Mutating a minibinder against a bacterial transglutaminase

The target is a transglutaminase from Alphaproteobacteria, or possibly one domain of it: MDISIHHTTRYSYATPATHTVQHLRLTARDNAGQRIARWRVIGNGRDDLPVHTDAFGNIVRTLTMSDPHHELVVEVVGEVRTEDHAGILKGVDETMPAAMFSRTTALTAADNAIRDLATPIAPAVTKDAVDAAHQLMNRVRDAVAYVTGETDSDTTAAAALAAGAGVCQDHAHVMITAARLLGFPARYVSGYLAGEEVGEIYEASHAWAELFIDGLGWVGFDAANRVCPNERYVRIGCGLDYRGAAPIIGIRRGAGAESLTVEVAAMPMGEQNQSQDRRDLSERPNSS

The starting design is a minibinder of 86 residues: MSIVEKIIEEIKKFDTDVEIEIEVKDENGEVVMYDNYPVLKKILKKHRKYLKRLFKSVPDGEEVEVKIRDDEGEEAELKEIYKYER

Predicted structure:
Amino acid sequence: MDISIHHTTRYSYATPATHTVQHLRLTARDNAGQRIARWRVIGNGRDDLPVHTDAFGNIVRTLTMSDPHHELVVEVVGEVRTEDHAGILKGVDETMPAAMFSRTTALTAADNAIRDLATPIAPAVTKDAVDAAHQLMNRVRDAVAYVTGETDSDTTAAAALAAGAGVCQDHAHVMITAARLLGFPARYVSGYLAGEEVGEIYEASHAWAELFIDGLGWVGFDAANRVCPNERYVRIGCGLDYRGAAPIIGIRRGAGAESLTVEVAAMPMGEQNQSQDRRDLSERPNSS
Amino acid sequence: MSIVEKIIEEIKKFDTDVEIEIEVKDENGEVVMYDNYPVLKKILKKHRKYLKRLFKSVPDGEEVEVKIRDDEGEEAELKEIYKYER
């Protein structure tokens, strides 16, 4: 599948920010299931931002603004060819061994409810690890309804399960937390989910889990959609939890009230001939 | 001793796994690199290899600050002007 990405994040400040440092995990990498044809990350008109690769293998660009500024605009423009590999991740130069992804974080700390979610799966893990991971994926989605506005980026896996409601981030965190209890190294993946049909406007920002399965390597599980990632999925980066994979994270000093606008279009290339702004439904209102 | 070997020696002083935070600033004081990740002592050789690759991309004269913490709040800090060492 050929996918066009256009992702704009705009921060606007009621009074100027005096200093901003943002770390951008917005650069896709090649793997066996995706080939990057074109990719640009632009911060306030600059496409020459300092770049490095972090410990998780993410390409990180750093945007610094040291002069007073009323806005920060981050743009991603990309074209990628994807193939369905049944969620199996191959062709990635892994910086660290899978064991690093067994570490608990504050966002992925288990409680008794998550242990109760995971425990019934334990016998299946030794019998058929892939089937066990699919069973876990479905139990997570059954336990956590997809509901916007009930959680935020700081919501822990335990809190999301207790609420029984969340978005793809929450499903990924619950999946990761439970999978680690079952002995799977597991990680948070950020990326895009394209529409199924040419011309479909879709909320493209997405997150899912990857579990390390002996004999297969890393395998993706999207509990929110009850599927392994396919050719509709564009993989950007990974971490132990949301914070290690966050597309945009950093500091800002001196600003007053912030408003945030996010526009994301991840479209099958059959519609790339139509030049139009996509007006996706916002996942949440701007806050000021 | 290289910054990488100084980091490894500080990690070894801890009895447990640690979290490491790395920040690099250019000559203007602007942050040009940041990383924050766990270091598992059982795979310390892999962390050394990563750190060597990371610091090869750092120009001479940039300021490096490294913070190393355990879960109990014990902390070590390294801060120096970077020079590439073979």
């Amino acid at each position: 599948m050929d996918i066009s990405i256009h992702h704009t994040t705009r921060y606007s400040y009621a009074t100027p920010a005096t200093h901003t440092v943002q770390h951008l995990r917005l650069t896709a990498r090649d793997n066996a299931g995706q080939r990057i044809a074109r990719w640009r990350v632009i911060g306030n008109g600059r496409d020459d931002l300092p770049v490095h690769t972090d410990a998780f293998g993410n390409i990180v660009r750093t945007l610094t603004m040291s002069d007073p500024h009323h806005e920060l605009v981050v743009e991603v423009v990309g074209e990628v060819r994807t193939e369905d590999h049944a969620g199996i991740l191959k062709g990635v130069d892994e910086t660290m061994p899978a064991a690093m992804f067994s570490r608990t974080t504050a966002l992925t700390a288990a409680d008794n409810a998550i242990r109760d979610l995971a425990t019934p799966i334990a016998p299946a893990v030794t019998k058929d690890a892939v089937d066990a991971a699919h069973q876990l994926m479905n139990r997570v989605r059954d336990a956590v309804a997809y509901v916007t506005g009930e959680t935020d980026s700081d919501t822990t896996a335990a809190a999301a399960l207790a609420a029984g409601a969340g978005v793809c981030q929450d499903h990924a965190h619950v999946m990761i937390t439970a999978a680690r209890l079952l002995g799977f190294p597991a990680r948070y993946v950020s990326g895009y989910l394209a529409g199924e049909e040419v011309g479909e406007i879709y909320e493209a920002s997405h997150a899912w889990a990857e579990l390390f399965i002996d004999g297969l390597g890393w395998v993706g599980f999207d509990a929110a959609n009850r599927v392994c990632p396919n050719e509709r999925y564009v993989r950007i980066g990974c971490g132990l939890d949301y914070r290690g994979a966050a597309p945009i994270i950093g500091i800002r000093r001196g600003a007053g009230a912030e408003s945030l606008t996010v526009e994301v279009a991840a479209m099958p290339m059959g519609e790339q001939n139509q030049s139009q702004d996509r007006r996706d439904l916002s996942e949440r209102p701007n806050s000021s | 001793m290289s910054i990488v070997e100084k980091i490894i020696e500080e990690i070894k002083k801890f009895d447990t796994d640690v979290e490491i935070e790395i920040e690099v600033k250019d000559e203007n004081g602007e942050v040009v690199m940041y990383d924050n990740y766990p270091v598992l002592k059982k795979i310390l050789k892999k962390h050394r290899k990563y750190l060597k690759r990371l610091f090869k991309s750092v120009p001479d004269g940039e300021e490096v600050e490294v913070k190393i913490r355990d879960d109990e709040g014990e902390e070590a800090e390294l801060k120096e002007i970077y020079k590439y060492e073979r």

The site has two neighboring parts. In one, the binder's second strand and the loop before it run along the target's strand residues V21, H23, H52, D54 and T64. In the other, the end of that binder strand, the next loop and the second helix meet a largely nonpolar target surface of A55, F56, M96, P97 and M100, bordered by R103. All structures and binding outcomes here come from computation, not experiment.

Each step makes a mutation in the working design, the best sequence so far, and is judged against it.

The first step, D35->R, is predicted to weaken binding greatly. On the binder's second strand, D35 rests against the target's D54 and hydrogen bonds to the backbone of A55. With two acids so close, a positive charge looks attractive, yet the arginine variant has no reliable bound pose. Aspartate's short reach and ability to accept a hydrogen bond may matter more than the repulsion. D35 stays.

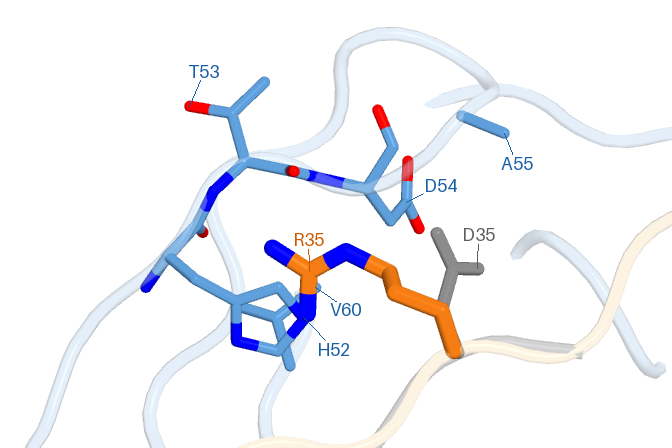
D35->R laid onto the earlier pose, with the old side chain gray, the new one orange, and target H52, T53, D54, A55 and V60 blue. Only one of the repeated predictions is pictured each time, with dashes for its possible hydrogen bonds; a bond that most other predictions lack is treated as absent in the text.

Next, I43->V is expected to reduce affinity sharply. I43, in the loop before the binder's second helix, sits against the target's P97. Valine is just one carbon smaller, but the variant cannot be placed on the target with any certainty. That carbon may be needed to reach the proline ring, and isoleucine is retained.

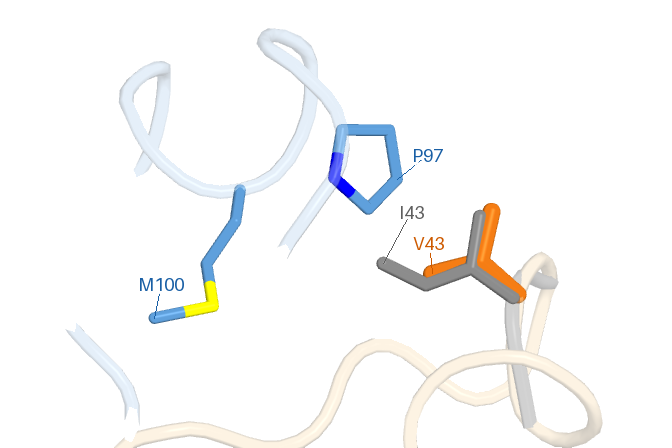
I43->V overlaid on the earlier pose, beside target P97 and M100.

Y34->G is expected to hurt badly. The binder's Y34 lies against the target's H23 and makes a backbone hydrogen bond to H52, whereas glycine yields no dependable complex. Glycine removes the ring and tends to loosen a strand, so both packing and backbone pairing probably suffer. The mutation is dropped.

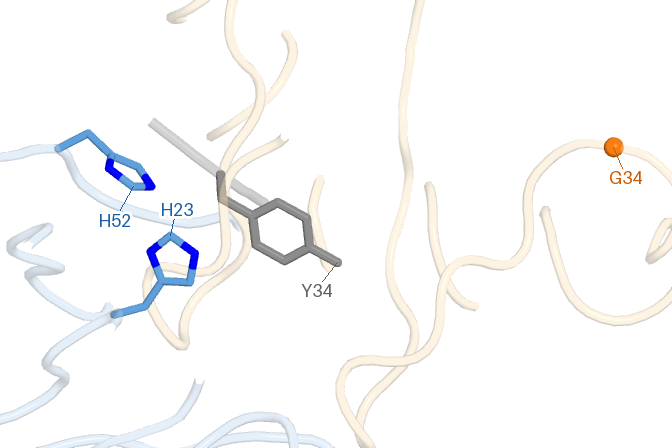
Y34->G overlaid on the earlier pose, with target H23 and H52.

With V31->Y, predicted binding is about the same. The binder's loop residue V31 touches the target's V21 and forms a backbone hydrogen bond to T64. Tyrosine keeps the V21 contact but loses the bond, and binder V32 leaves target P50. The contacts do not explain why these losses cost so little. The working design keeps valine.

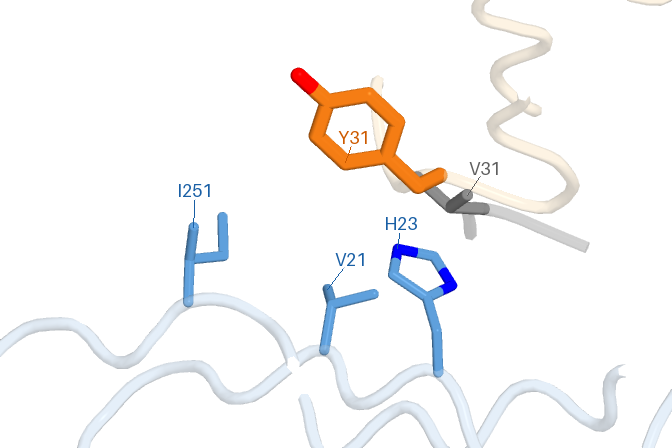
V31->Y near target V21, H23 and I251.

V18->L leaves expected affinity essentially unchanged. On the binder's first strand, V18 only grazes the target's R103. With leucine, a backbone hydrogen bond to R103 appears, and binder Y37 reaches target M100. Added contacts need not add up to a better design, and this mutation is not adopted.

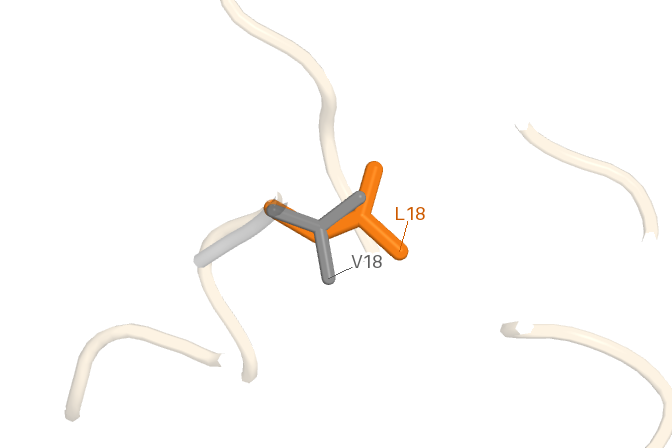
V18->L, with no target residue close enough to be drawn.

The step K46->Y is predicted to strengthen binding. Both side chains lean from the binder's second helix onto the target's P97, but an aromatic ring plausibly makes a better partner for proline than a flexible, charged lysine does. Contacts shift elsewhere too, and may contribute. Binder Y34 moves its backbone hydrogen bond from target H52 to H23, and binder P38 meets target F56. Binder D35 trades its packing against target D54 and its bond to A55 for a hydrogen bond to H52. Y46 enters the working design.

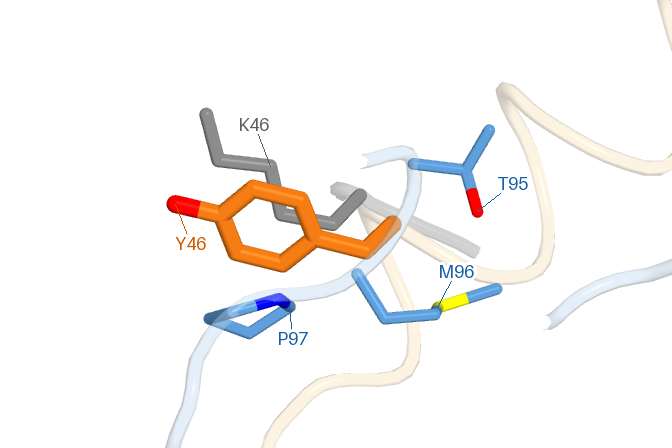
K46->Y beside target T95, M96 and P97.

E30->D is expected to enhance affinity. In the loop before the binder's second strand, E30 rests on the target's T64. Aspartate preserves that contact and adds a hydrogen bond to target S66, perhaps because the shorter side chain holds its carboxylate at a better distance from the hydroxyl. Farther away, binder D17 gains a salt bridge with target R103. Most of the previous shifts also reverse: binder Y34 bonds to target H52 instead of H23, binder D35 returns from H52 to D54, and binder P38 leaves F56. The benefit may therefore be more than local. D30 is carried forward with Y46.

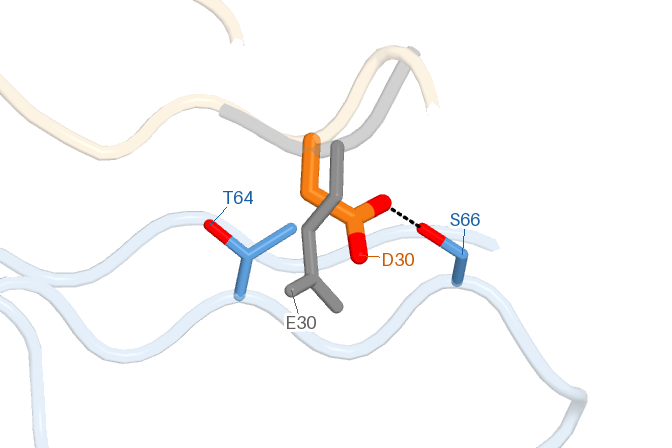
E30->D with target T64 and S66.

K41->P makes no appreciable difference to predicted binding. Neither residue at this binder loop position holds a lasting contact with the target, which may be why rigid proline is tolerated, although neighboring L40 loses touch with target R103. Lysine remains.

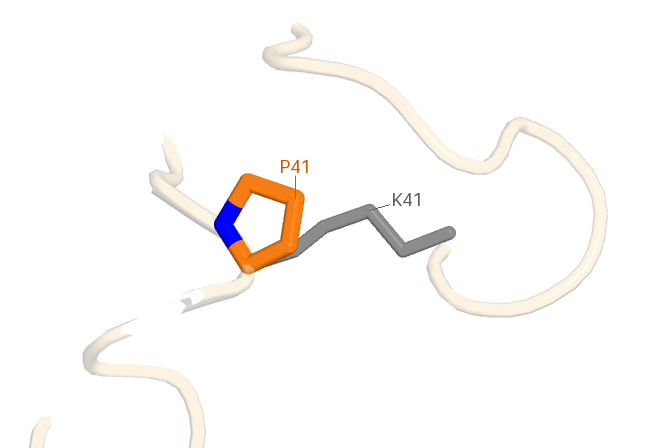
K41->P, with no target residue near enough to show.

V32->L is predicted to weaken binding severely. On the binder's second strand, V32 fits against the target's P50, while leucine, though larger, merely brushes P50 and T62. Binder V39 gains a backbone hydrogen bond to target R103, but binder D17 loses its salt bridge and binder D35 its bond to the target's A55 backbone. Beta-branched valine suits a strand, and replacing it may disturb how the whole strand sits. The mutation is discarded.

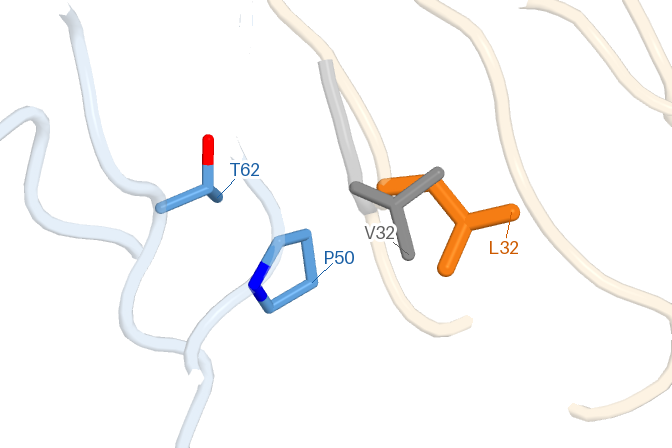
V32->L near target P50 and T62.

Y84->K is expected neither to help nor to hurt. This loop position near the binder's C terminus has no persistent target contact with either side chain, so the working design stays as it is.

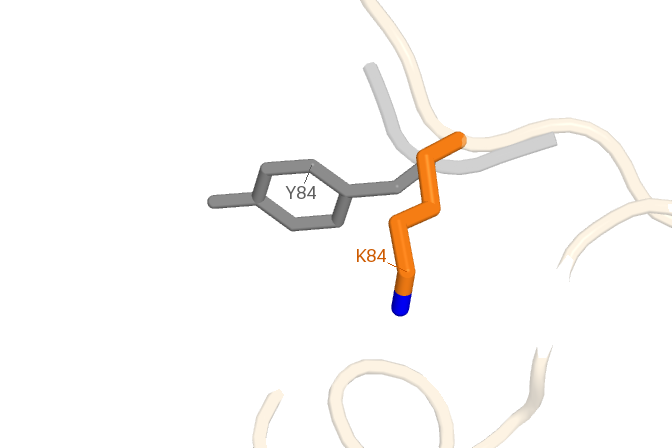
Y84->K, with no target residue within drawing range.

After E74->K, modelled affinity is much as before. Neither residue engages the target steadily from the binder's fourth strand, so the reversed charge probably has no partner to attract or repel. E74 is kept.

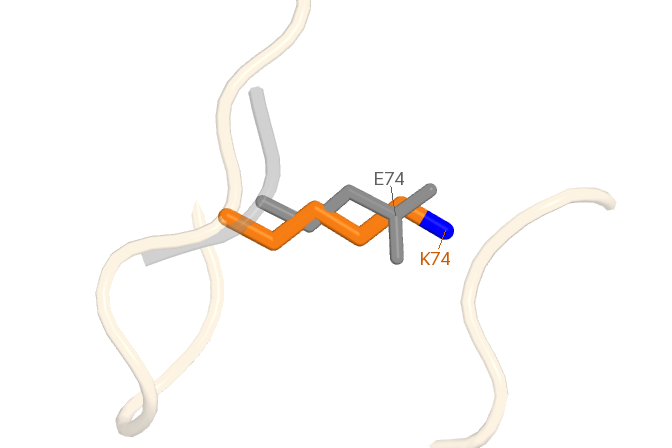
E74->K, with no target residue close enough to appear.

Y37->L is expected to reduce affinity. Late in the binder's second strand, Y37 spans the target's A55 and F56, but leucine reaches only A55. Being nonpolar seems insufficient here, and the aromatic ring probably supplies the reach and shape needed to meet F56. Tyrosine stays.

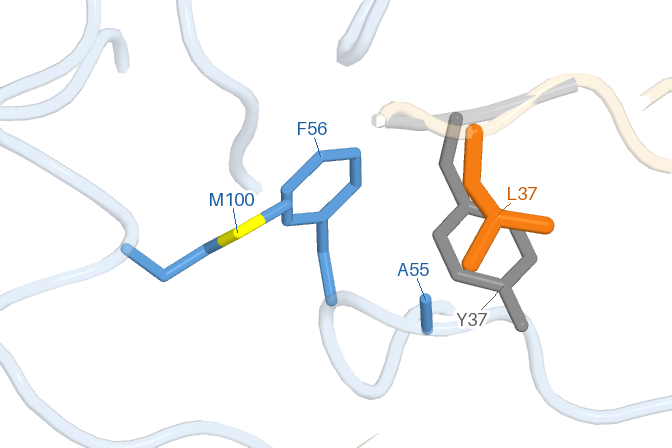
Y37->L with target A55, F56 and M100.

For L40->D, the prediction is roughly unchanged binding. The binder's loop residue L40 lies against the target's M100 and R103. Aspartate only skims R103, forming no salt bridge, and binder P38 loses its contact with M100. This packing appears dispensable, but the swap offers no gain and is set aside.

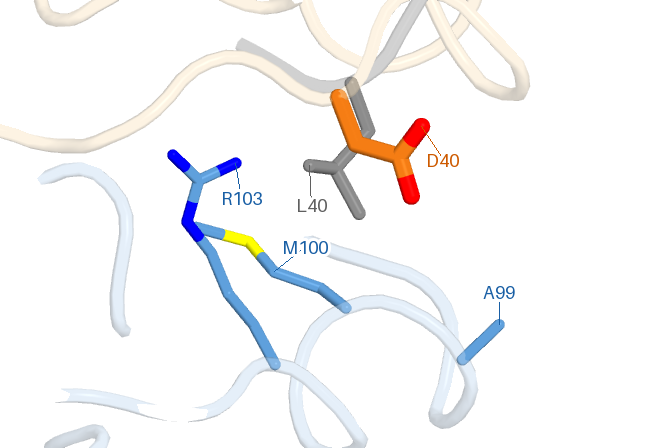
L40->D beside target A99, M100 and R103.

R53->K has little effect on expected affinity. From the binder's second helix, R53 forms a salt bridge with the target's D93, which lysine hardly reaches. The bridge may contribute little, or the retained positive charge may suffice. Arginine is left in place.

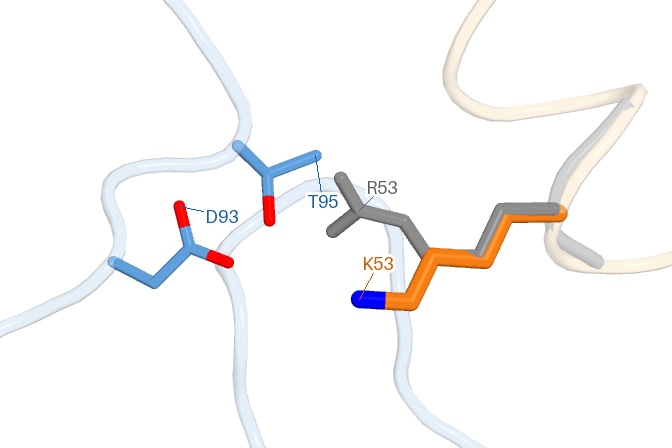
R53->K near target D93 and T95.

The best design overall carries E30->D + K46->Y and is predicted to bind far more strongly than the starting design: MSIVEKIIEEIKKFDTDVEIEIEVKDENGDVVMYDNYPVLKKILKYHRKYLKRLFKSVPDGEEVEVKIRDDEGEEAELKEIYKYER

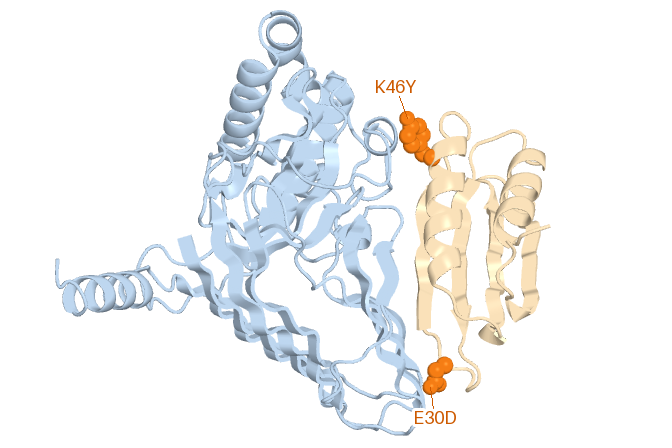
The final complex, with the target pale blue, the binder pale orange, and the changed side chains D30 and Y46 as orange spheres.

Against this target, the predictions favor a binder whose second strand fits closely: valine at 32 for target P50, tyrosine at 34 for H23, aspartate at 35 for the A55 backbone, and an aromatic ring at 37 for F56. Around the target's P97, they favor isoleucine at binder position 43 and tyrosine at 46. A short acid at binder position 30 suits target T64 and S66. Binder M33, P38, H47 and Y50 also line the modelled interface, though no mutation tests them.

The substitutions tried at binder positions 18, 31, 40, 41, 53, 74 and 84 make little predicted difference. The changes to avoid, by these predictions, are glycine at 34, arginine at 35 despite the nearby target acid, and seemingly mild nonpolar swaps at 32, 37 and 43, where side-chain shape appears to matter as well as hydrophobicity.